# A nanobody interface with a phage tail assembly protein

## The starting complex

The target is a phage tail assembly protein, possibly a single domain of it, and the binder is a 115-residue nanobody.

Target sequence: MESLLDSMTITLSRPFIIKGESCDTITIREPKLRDRIMFSNDKSGLEERTATMLARLANLEREDLYALPACDYDQIEAAFNELVKHPKDRHQI

Starting binder: QVQLQESGGGLVQPGGSLRLSCAASGSIDSGSYFGWYRQPPGKQREWVATITYHGGTYYADSVKGRFAISRDNAKNTVYLQMNDLKPEDTAVYYCNAGSFFDSSWGQGTQVTVSS

Structure prediction before any mutation:
Amino acid sequence: MESLLDSMTITLSRPFIIKGESCDTITIREPKLRDRIMFSNDKSGLEERTATMLARLANLEREDLYALPACDYDQIEAAFNELVKHPKDRHQI
Amino acid sequence: QVQLQESGGGLVQPGGSLRLSCAASGSIDSGSYFGWYRQPPGKQREWVATITYHGGTYYADSVKGRFAISRDNAKNTVYLQMNDLKPEDTAVYYCNAGSFFDSSWGQGTQVTVSS
Repeated sequence: MESLLDSMTITLSRPFIIKGESCDTITIREPKLRDRIMFSNDKSGLEERTATMLARLANLEREDLYALPACDYDQIEAAFNELVKHPKDRHQI
Repeated sequence: QVQLQESGGGLVQPGGSLRLSCAASGSIDSGSYFGWYRQPPGKQREWVATITYHGGTYYADSVKGRFAISRDNAKNTVYLQMNDLKPEDTAVYYCNAGSFFDSSWGQGTQVTVSS
């Protein structure tokens, strides 16, 4: 069987400028306990604190995510949903 | 918290169709997603399809163009329309739902594609 999936790379619907570079992909790491705790302690509205967490997992600024087309952001959320599962249940989407 | 119940499985000939349903009960948080997974005989469970809260759909390559996932938020139900079924689609199909760090699984429904 394939190796355990501990990060996921998402192909964007179109190239996007991130940190001054044109990017075709975004990579999200698996969340750790610290990420869960930081998310639980964040008092922002649900959408805002979700974006804050996903940006951290992607090693991006929240403002970078705010500028993405909604369909690309949705794909990042879908990747996160896989990465929170037990490694045996994870799949590349 | 979330309880999931699949239905709609059965025996079907190659080329046939089935529609699976997964009814969710209990608390469903904003941002919930639903997914379908399957476990073929003697193999590990594999991902089939996902629908996000915002309605984005994603499919495994082996089912693209043949399966369609959808949801009815008013009924807290997710569907998997399976068309042009092949023997390789034979499996127990599981519904998955979750939100953020929580995830739940259904009990499974058998789909058998055989001549």

All structures and outcomes are computed rather than measured, with binding changes reflecting how a structure prediction rates each interface. Numbering runs sequentially along each chain and follows no antibody scheme.

The binder lies across a mostly helical surface. In CDR3, Phe101 sits among target Pro31, Arg36, Phe39, Met53, Phe80 and Val84, with Phe100 alongside. CDR1's Tyr33 rests on target Asn81 and Lys85, while CDR2's Thr52 and Tyr58 hydrogen-bond to target Asp74. The framework meets the target's C-terminal stretch, where binder Arg45 pairs with target Asp89. Each variant edits the current lead, initially this design.

## Aromatic contacts and CDR3

When Tyr33Phe/Thr50Leu/Tyr58His/Phe100Trp is put into the binder, predicted affinity falls sharply. No reliable pose emerges. The edits disturb Tyr58's hydrogen bonds to target Asp74 and Gln75 and enlarge the ring beside target Phe39, but their effects cannot be separated.

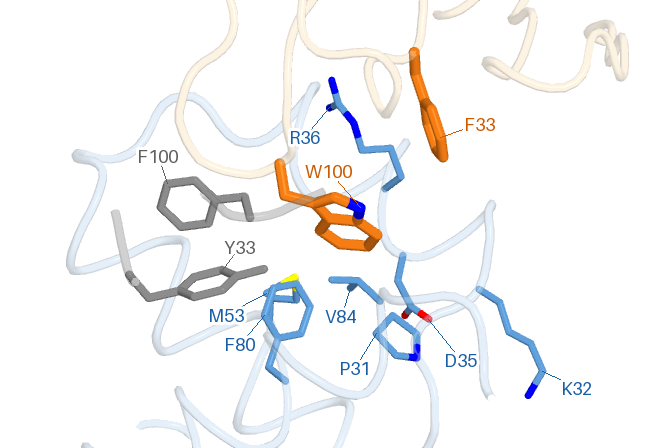
Phe100Trp and Tyr33Phe are shown with target residues including Arg36, Met53 and Phe80, with old side chains gray, new ones orange and the target's blue. These views use one predicted model apiece and draw its polar contacts as dashes; the text follows the consensus of the predictions, so the two can differ.

The next variant carries Phe100Leu/Asp102Tyr, and modelled binding is essentially unchanged. Leu100 keeps target Phe39 but loses target Leu46 and Thr50, while Tyr102 hydrogen-bonds to target Arg36, which the aspartate only grazed. Loss and gain may cancel, and the lead stays.

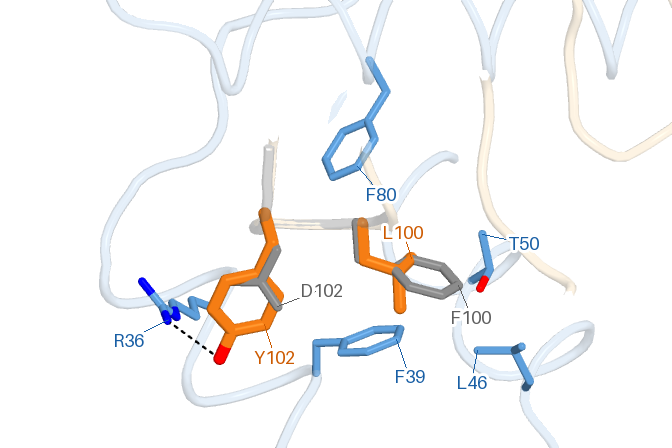
Phe100Leu and Asp102Tyr are shown with target Arg36, Phe39, Leu46 and Thr50.

Following Asp102Ser, the target is predicted to be bound about as well as by the lead. A glancing contact with target Arg36 becomes one with target Val84, suggesting that position 102 contributes little here. The edit is not kept.

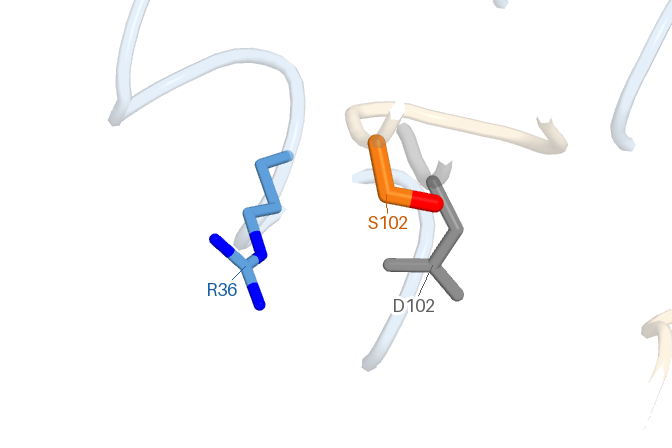
Asp102Ser is shown with target Arg36.

With Tyr58Ala/Asn96Asp, computed affinity drops steeply. Alanine removes the ring lying on target Gln75 and Ala78, and aspartate places a charge where Asn96 hydrogen-bonded to target Lys85. Without a dependable pose, neither edit can be singled out.

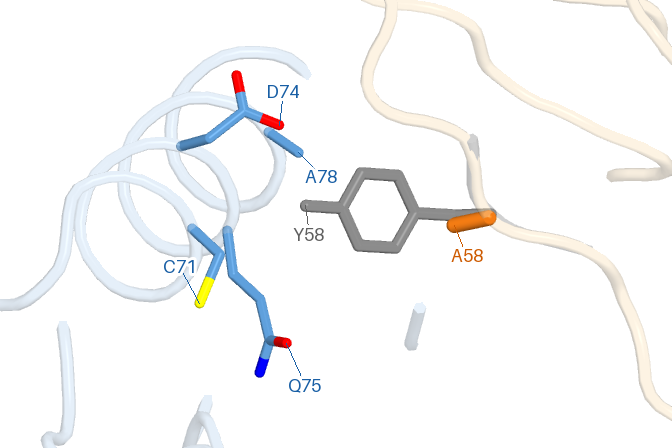
Tyr58Ala, laid onto the earlier design's pose, is shown with target Asp74, Gln75 and Ala78.

The binder next receives Gly56Arg/Gly98Leu, and the predicted outcome is an improvement. Leu98 packs against target Asn81, Val84 and Lys85, where glycine made no steady contact, while Arg56 only brushes target Cys71, Asp74 and Gln75. The pose shifts: binder Tyr37 trades target Glu82 for Asp89, and binder Thr50 hydrogen-bonds to target His91. Added nonpolar packing is a plausible cause, though it is not isolated. This variant becomes the current lead.

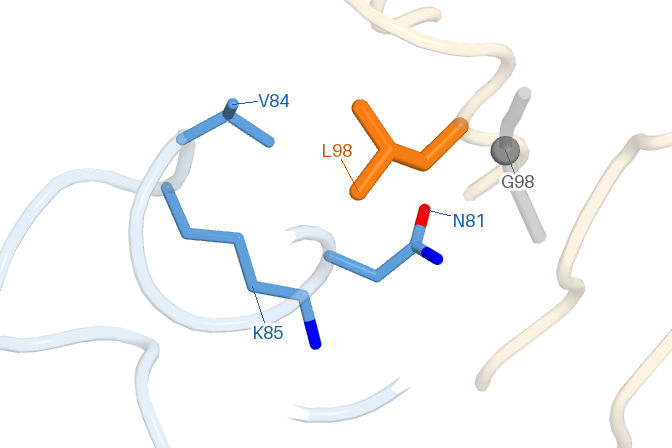
Gly98Leu is shown with target Asn81, Val84 and Lys85.

## CDR1 and CDR2 at the acidic patch

After His54Leu, the target is expected to be bound far more weakly than by the lead. His54 lay against target Asp74, and the variant has no reliable pose. A polar side chain may help seat this particular loop beside the acid, although the contacts do not establish that.

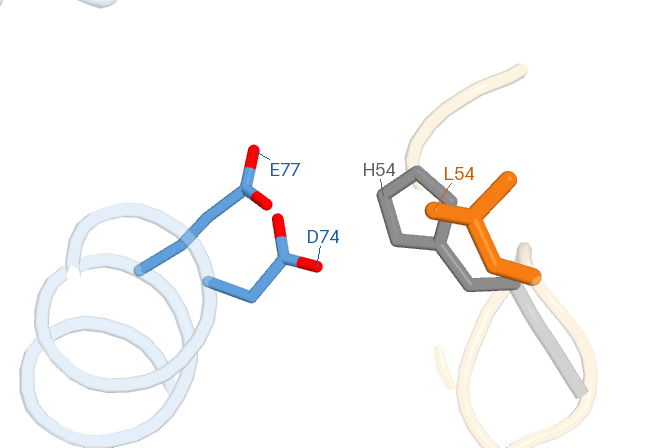
His54Leu, laid onto the earlier design's pose, is shown with target Asp74 and Glu77.

Introducing Tyr53Arg raises predicted affinity greatly. Tyrosine packed on and hydrogen-bonded to target Glu77, whereas arginine forms salt bridges with both Glu77 and Glu47 of the target. A long, positive side chain appears well matched to these acids. Binder Tyr33 also gains a hydrogen bond to target Glu82. The edit is carried forward.

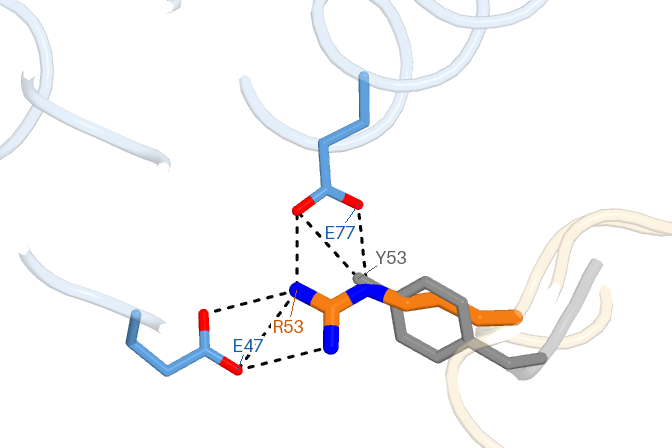
Tyr53Arg is shown with target Glu47 and Glu77.

The next edit is Tyr33Ser, and modelled binding declines. Tyrosine spanned target Ala78, Asn81, Glu82 and Lys85, but serine scarcely reaches Asn81. Binder Thr50 also loses target His91. Serine retains a hydroxyl but apparently lacks the reach to cover this helix or bond to Glu82.

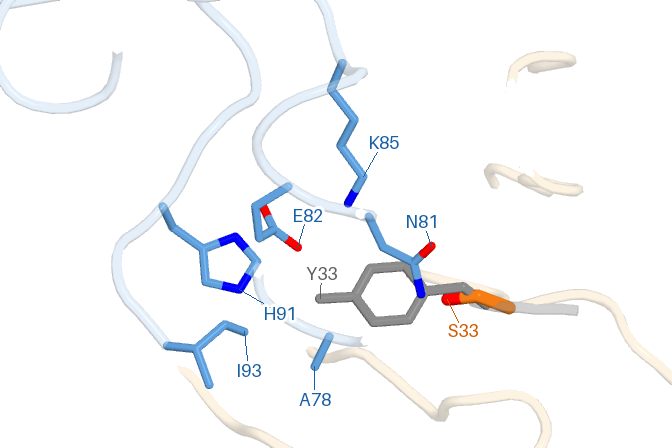
Tyr33Ser is shown with target Ala78, Asn81, Glu82 and Lys85.

Following Asp29Asn/Ser32Arg/His54Leu/Ser99Phe, the target is predicted to be bound better than by the lead. Arg32, replacing a serine without steady contacts, takes over the salt bridge to target Glu47 from Arg53. Leu54 gives up histidine's hydrogen bond to target Glu77 and packs on target Ala70 and Asp74. Phe99 grazes target Leu46, and Asn29 makes no lasting contact.

No single edit can be credited, but all are carried forward. His54Leu was very costly on its own in an earlier lead, so its effect evidently depends on the surrounding sequence.

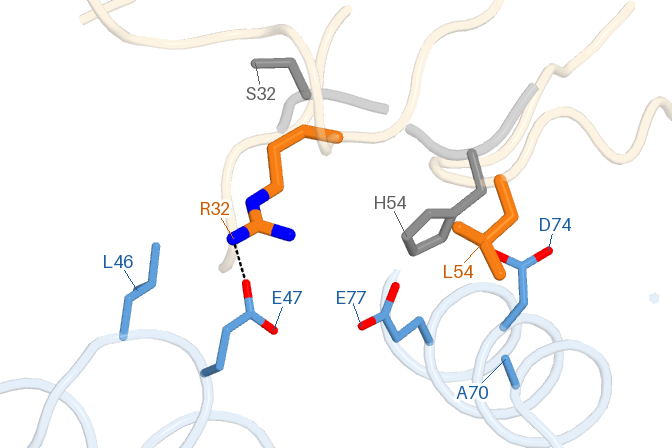
His54Leu and Ser32Arg are shown with target Glu47, Ala70, Asp74 and Glu77.

## The face of the long target helix

When Tyr33Trp/Phe99Leu enters the binder, computed affinity falls sharply. Trp33 hydrogen-bonds to target Glu77 instead of Glu82, and Leu99 loses the faint contact with target Leu46. The links from binder Arg32 to target Glu47 and binder Thr50 to target His91 also disappear. The larger ring may displace its neighbours, though Phe99Leu could contribute.

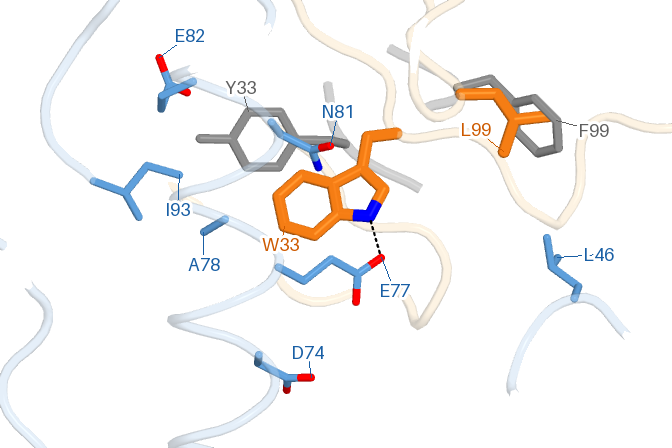
Tyr33Trp and Phe99Leu are shown with target Leu46, Glu77, Asn81 and Glu82.

The binder is changed by Leu54Lys/Tyr58Leu, and the predicted result is a large decline. Lys54 gains a salt bridge with target Asp74, but binder Thr52 loses its hydrogen bond there. Tyr58, which by now rests on target His91 and Ile93, gives way to a leucine that hardly meets His91. The new charge pair seems unable to offset these losses.

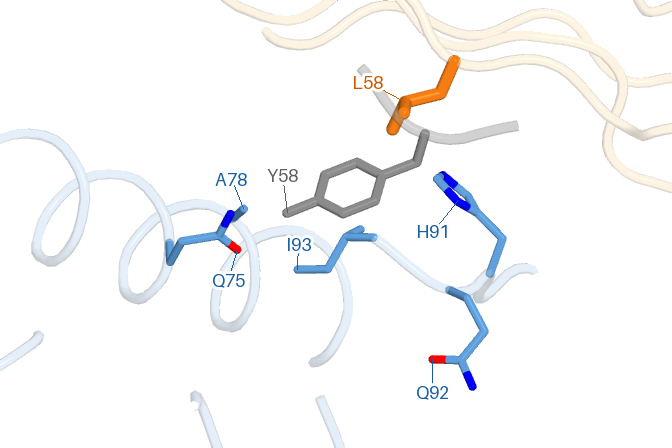
Tyr58Leu is shown with target Gln75, His91 and Ile93.

After Thr52Asn, the target is expected to be bound much less well than by the lead. Threonine hydrogen-bonded to target Asp74, while asparagine finds no steady partner. Binder Tyr33 also loses packing on target Ala78 and Glu82. The compact threonine may help position its neighbours, so the cost probably extends beyond its own hydrogen bond.

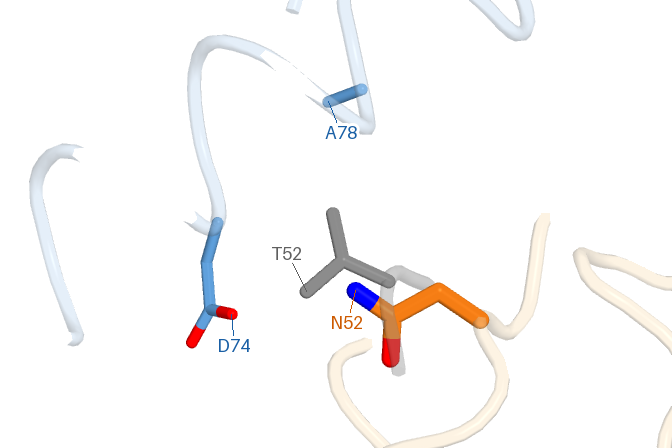
Thr52Asn is shown with target Asp74 and Ala78.

With Tyr33Val, modelled affinity falls. Valine retains target Asn81 but loses target Ala78 and Glu82, and a new salt bridge from binder Arg56 to target Asp74 does not compensate. As with serine, the side chain appears too short.

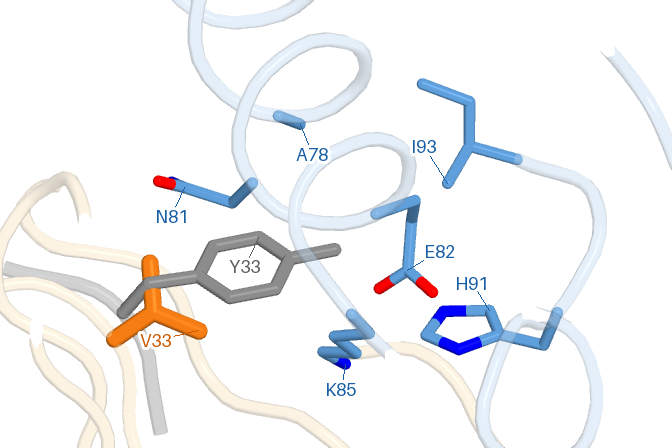
Tyr33Val is shown with target Ala78, Asn81 and Glu82.

The next variant carries Thr52Leu/Leu98Ser, and predicted binding weakens. Leu52 packs on target Asp74 and Ala78 but cannot hydrogen-bond through its side chain. Ser98 keeps target Asn81 while losing target Lys85. Either loss could matter.

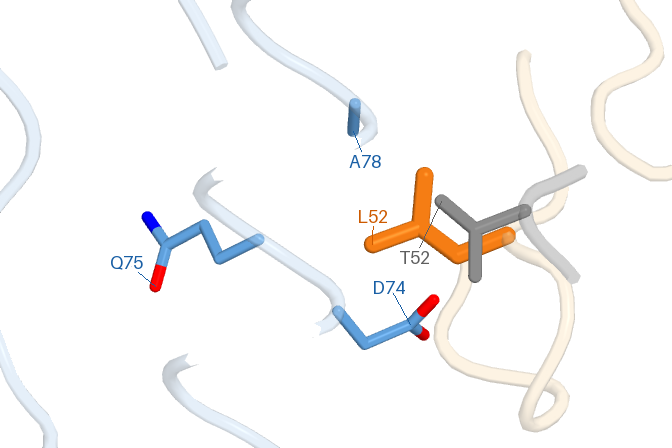
Thr52Leu is shown with target Asp74, Gln75 and Ala78.

## The CDR3 pocket and the CDR2 edge

Following Tyr33Arg/Arg56Tyr/Phe101Tyr/Asp102Ser, the target is predicted to be bound far worse than by the lead. No trustworthy pose is found. The edits remove the Tyr33 ring, replace Arg56 beside target Gln75, add a hydroxyl in Phe101's largely nonpolar pocket and remove the salt bridge Asp102 now makes with target Arg36. Their individual costs are unknown.

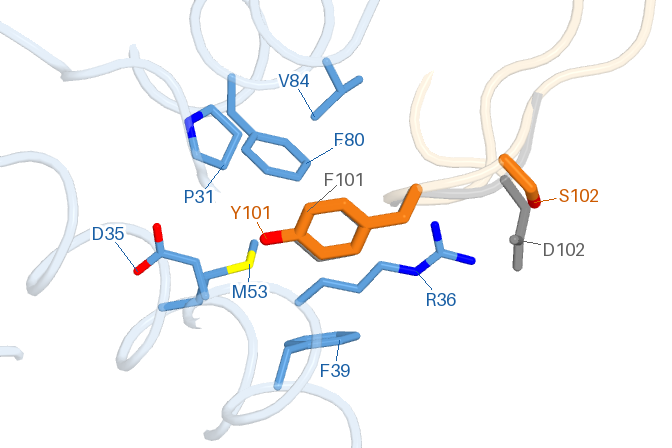
Phe101Tyr and Asp102Ser are shown with target Arg36, Phe39, Met53, Phe80 and Val84.

When Leu54Pro is introduced, computed affinity holds. Proline keeps target Asp74 but loses target Ala70. Binder Thr52 loses its hydrogen bond to target Asp74, while binder Arg53 gains a salt bridge there. CDR2 may therefore have alternative ways to engage this acid. The lead is unchanged.

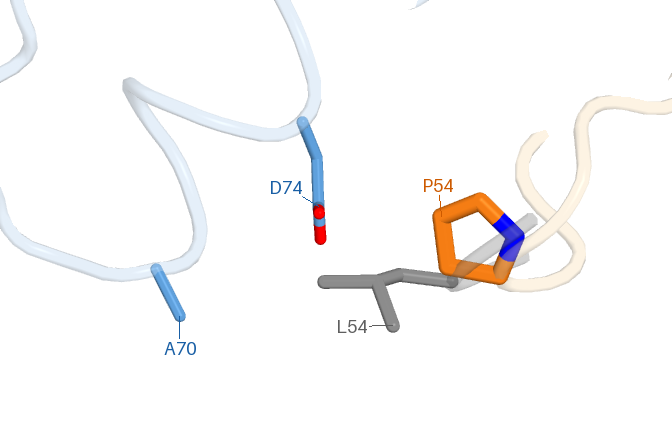
Leu54Pro is shown with target Ala70 and Asp74.

The binder next takes Phe100Arg, with little change in predicted binding. Arginine loses target Leu46 but still packs on target Phe39 and Thr50, adding a hydrogen bond to that threonine and a salt bridge with target Glu47. Binder Arg32 loses its own bridge to Glu47, so the gain looks like an exchange of partners. The edit is not adopted.

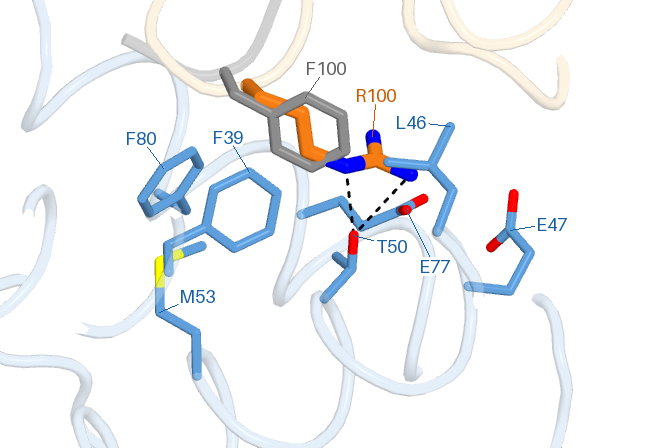
Phe100Arg is shown with target Phe39, Leu46, Glu47 and Thr50.

After Arg53Ser/Arg56Tyr/Tyr58Ile/Phe99Leu, the target is expected to be bound less well than by the lead. Ser53 loses the salt bridge to target Glu77, and Tyr56 rests on target Cys71 instead of Gln75. Ile58 keeps target Ile93 but not His91, and Leu99 loses touch with target Leu46. Losing Arg53 is a plausible cause given its earlier effect, but it is not isolated here.

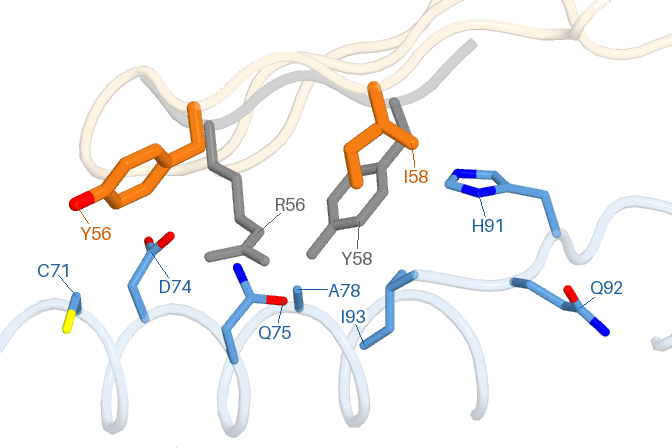
Tyr58Ile and Arg56Tyr are shown with target Cys71, Gln75, His91 and Ile93.

## The resulting interface

The best design overall combines Asp29Asn/Ser32Arg/Tyr53Arg/His54Leu/Gly56Arg/Gly98Leu/Ser99Phe. It is predicted to bind far better than the starting design, with a confidently modelled interface.

Final binder: QVQLQESGGGLVQPGGSLRLSCAASGSINSGRYFGWYRQPPGKQREWVATITRLGRTYYADSVKGRFAISRDNAKNTVYLQMNDLKPEDTAVYYCNALFFFDSSWGQGTQVTVSS

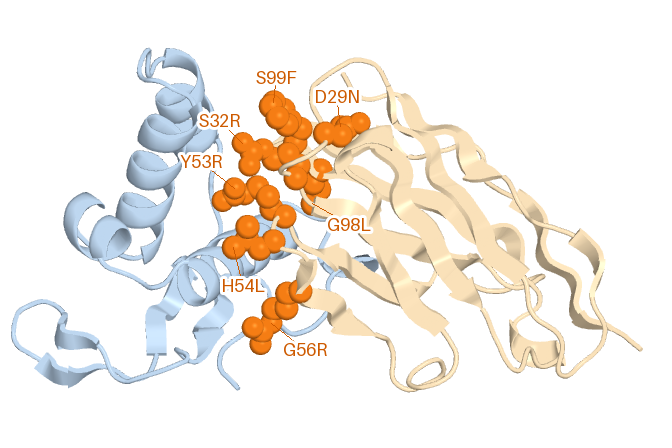
The whole final complex is shown with the target pale blue, the binder pale orange and the side chains that differ from the start as orange spheres.

The predictions favor positive charge facing the target's acidic patch, most clearly binder Arg53 at target Glu77. Binder Arg32 serves target Glu47, and a further arginine aimed there brings no evident gain. Single edits support tyrosine at binder position 33, spanning target Ala78 to Glu82, and threonine at position 52, beside target Asp74.

The favored design also keeps binder Phe101 in the nonpolar pocket, Leu98 on target Asn81 and Lys85, and Tyr58 on target His91 and Ile93, although none was tested alone. Its framework holds target Asp89 through Tyr37 and Arg45. Binder positions 100 and 102 appear more tolerant, while position 54 depends on context.

The predictions argue against short side chains at binder position 33, replacing Thr52 or Tyr58, and adding a salt bridge at the expense of neighbouring contacts.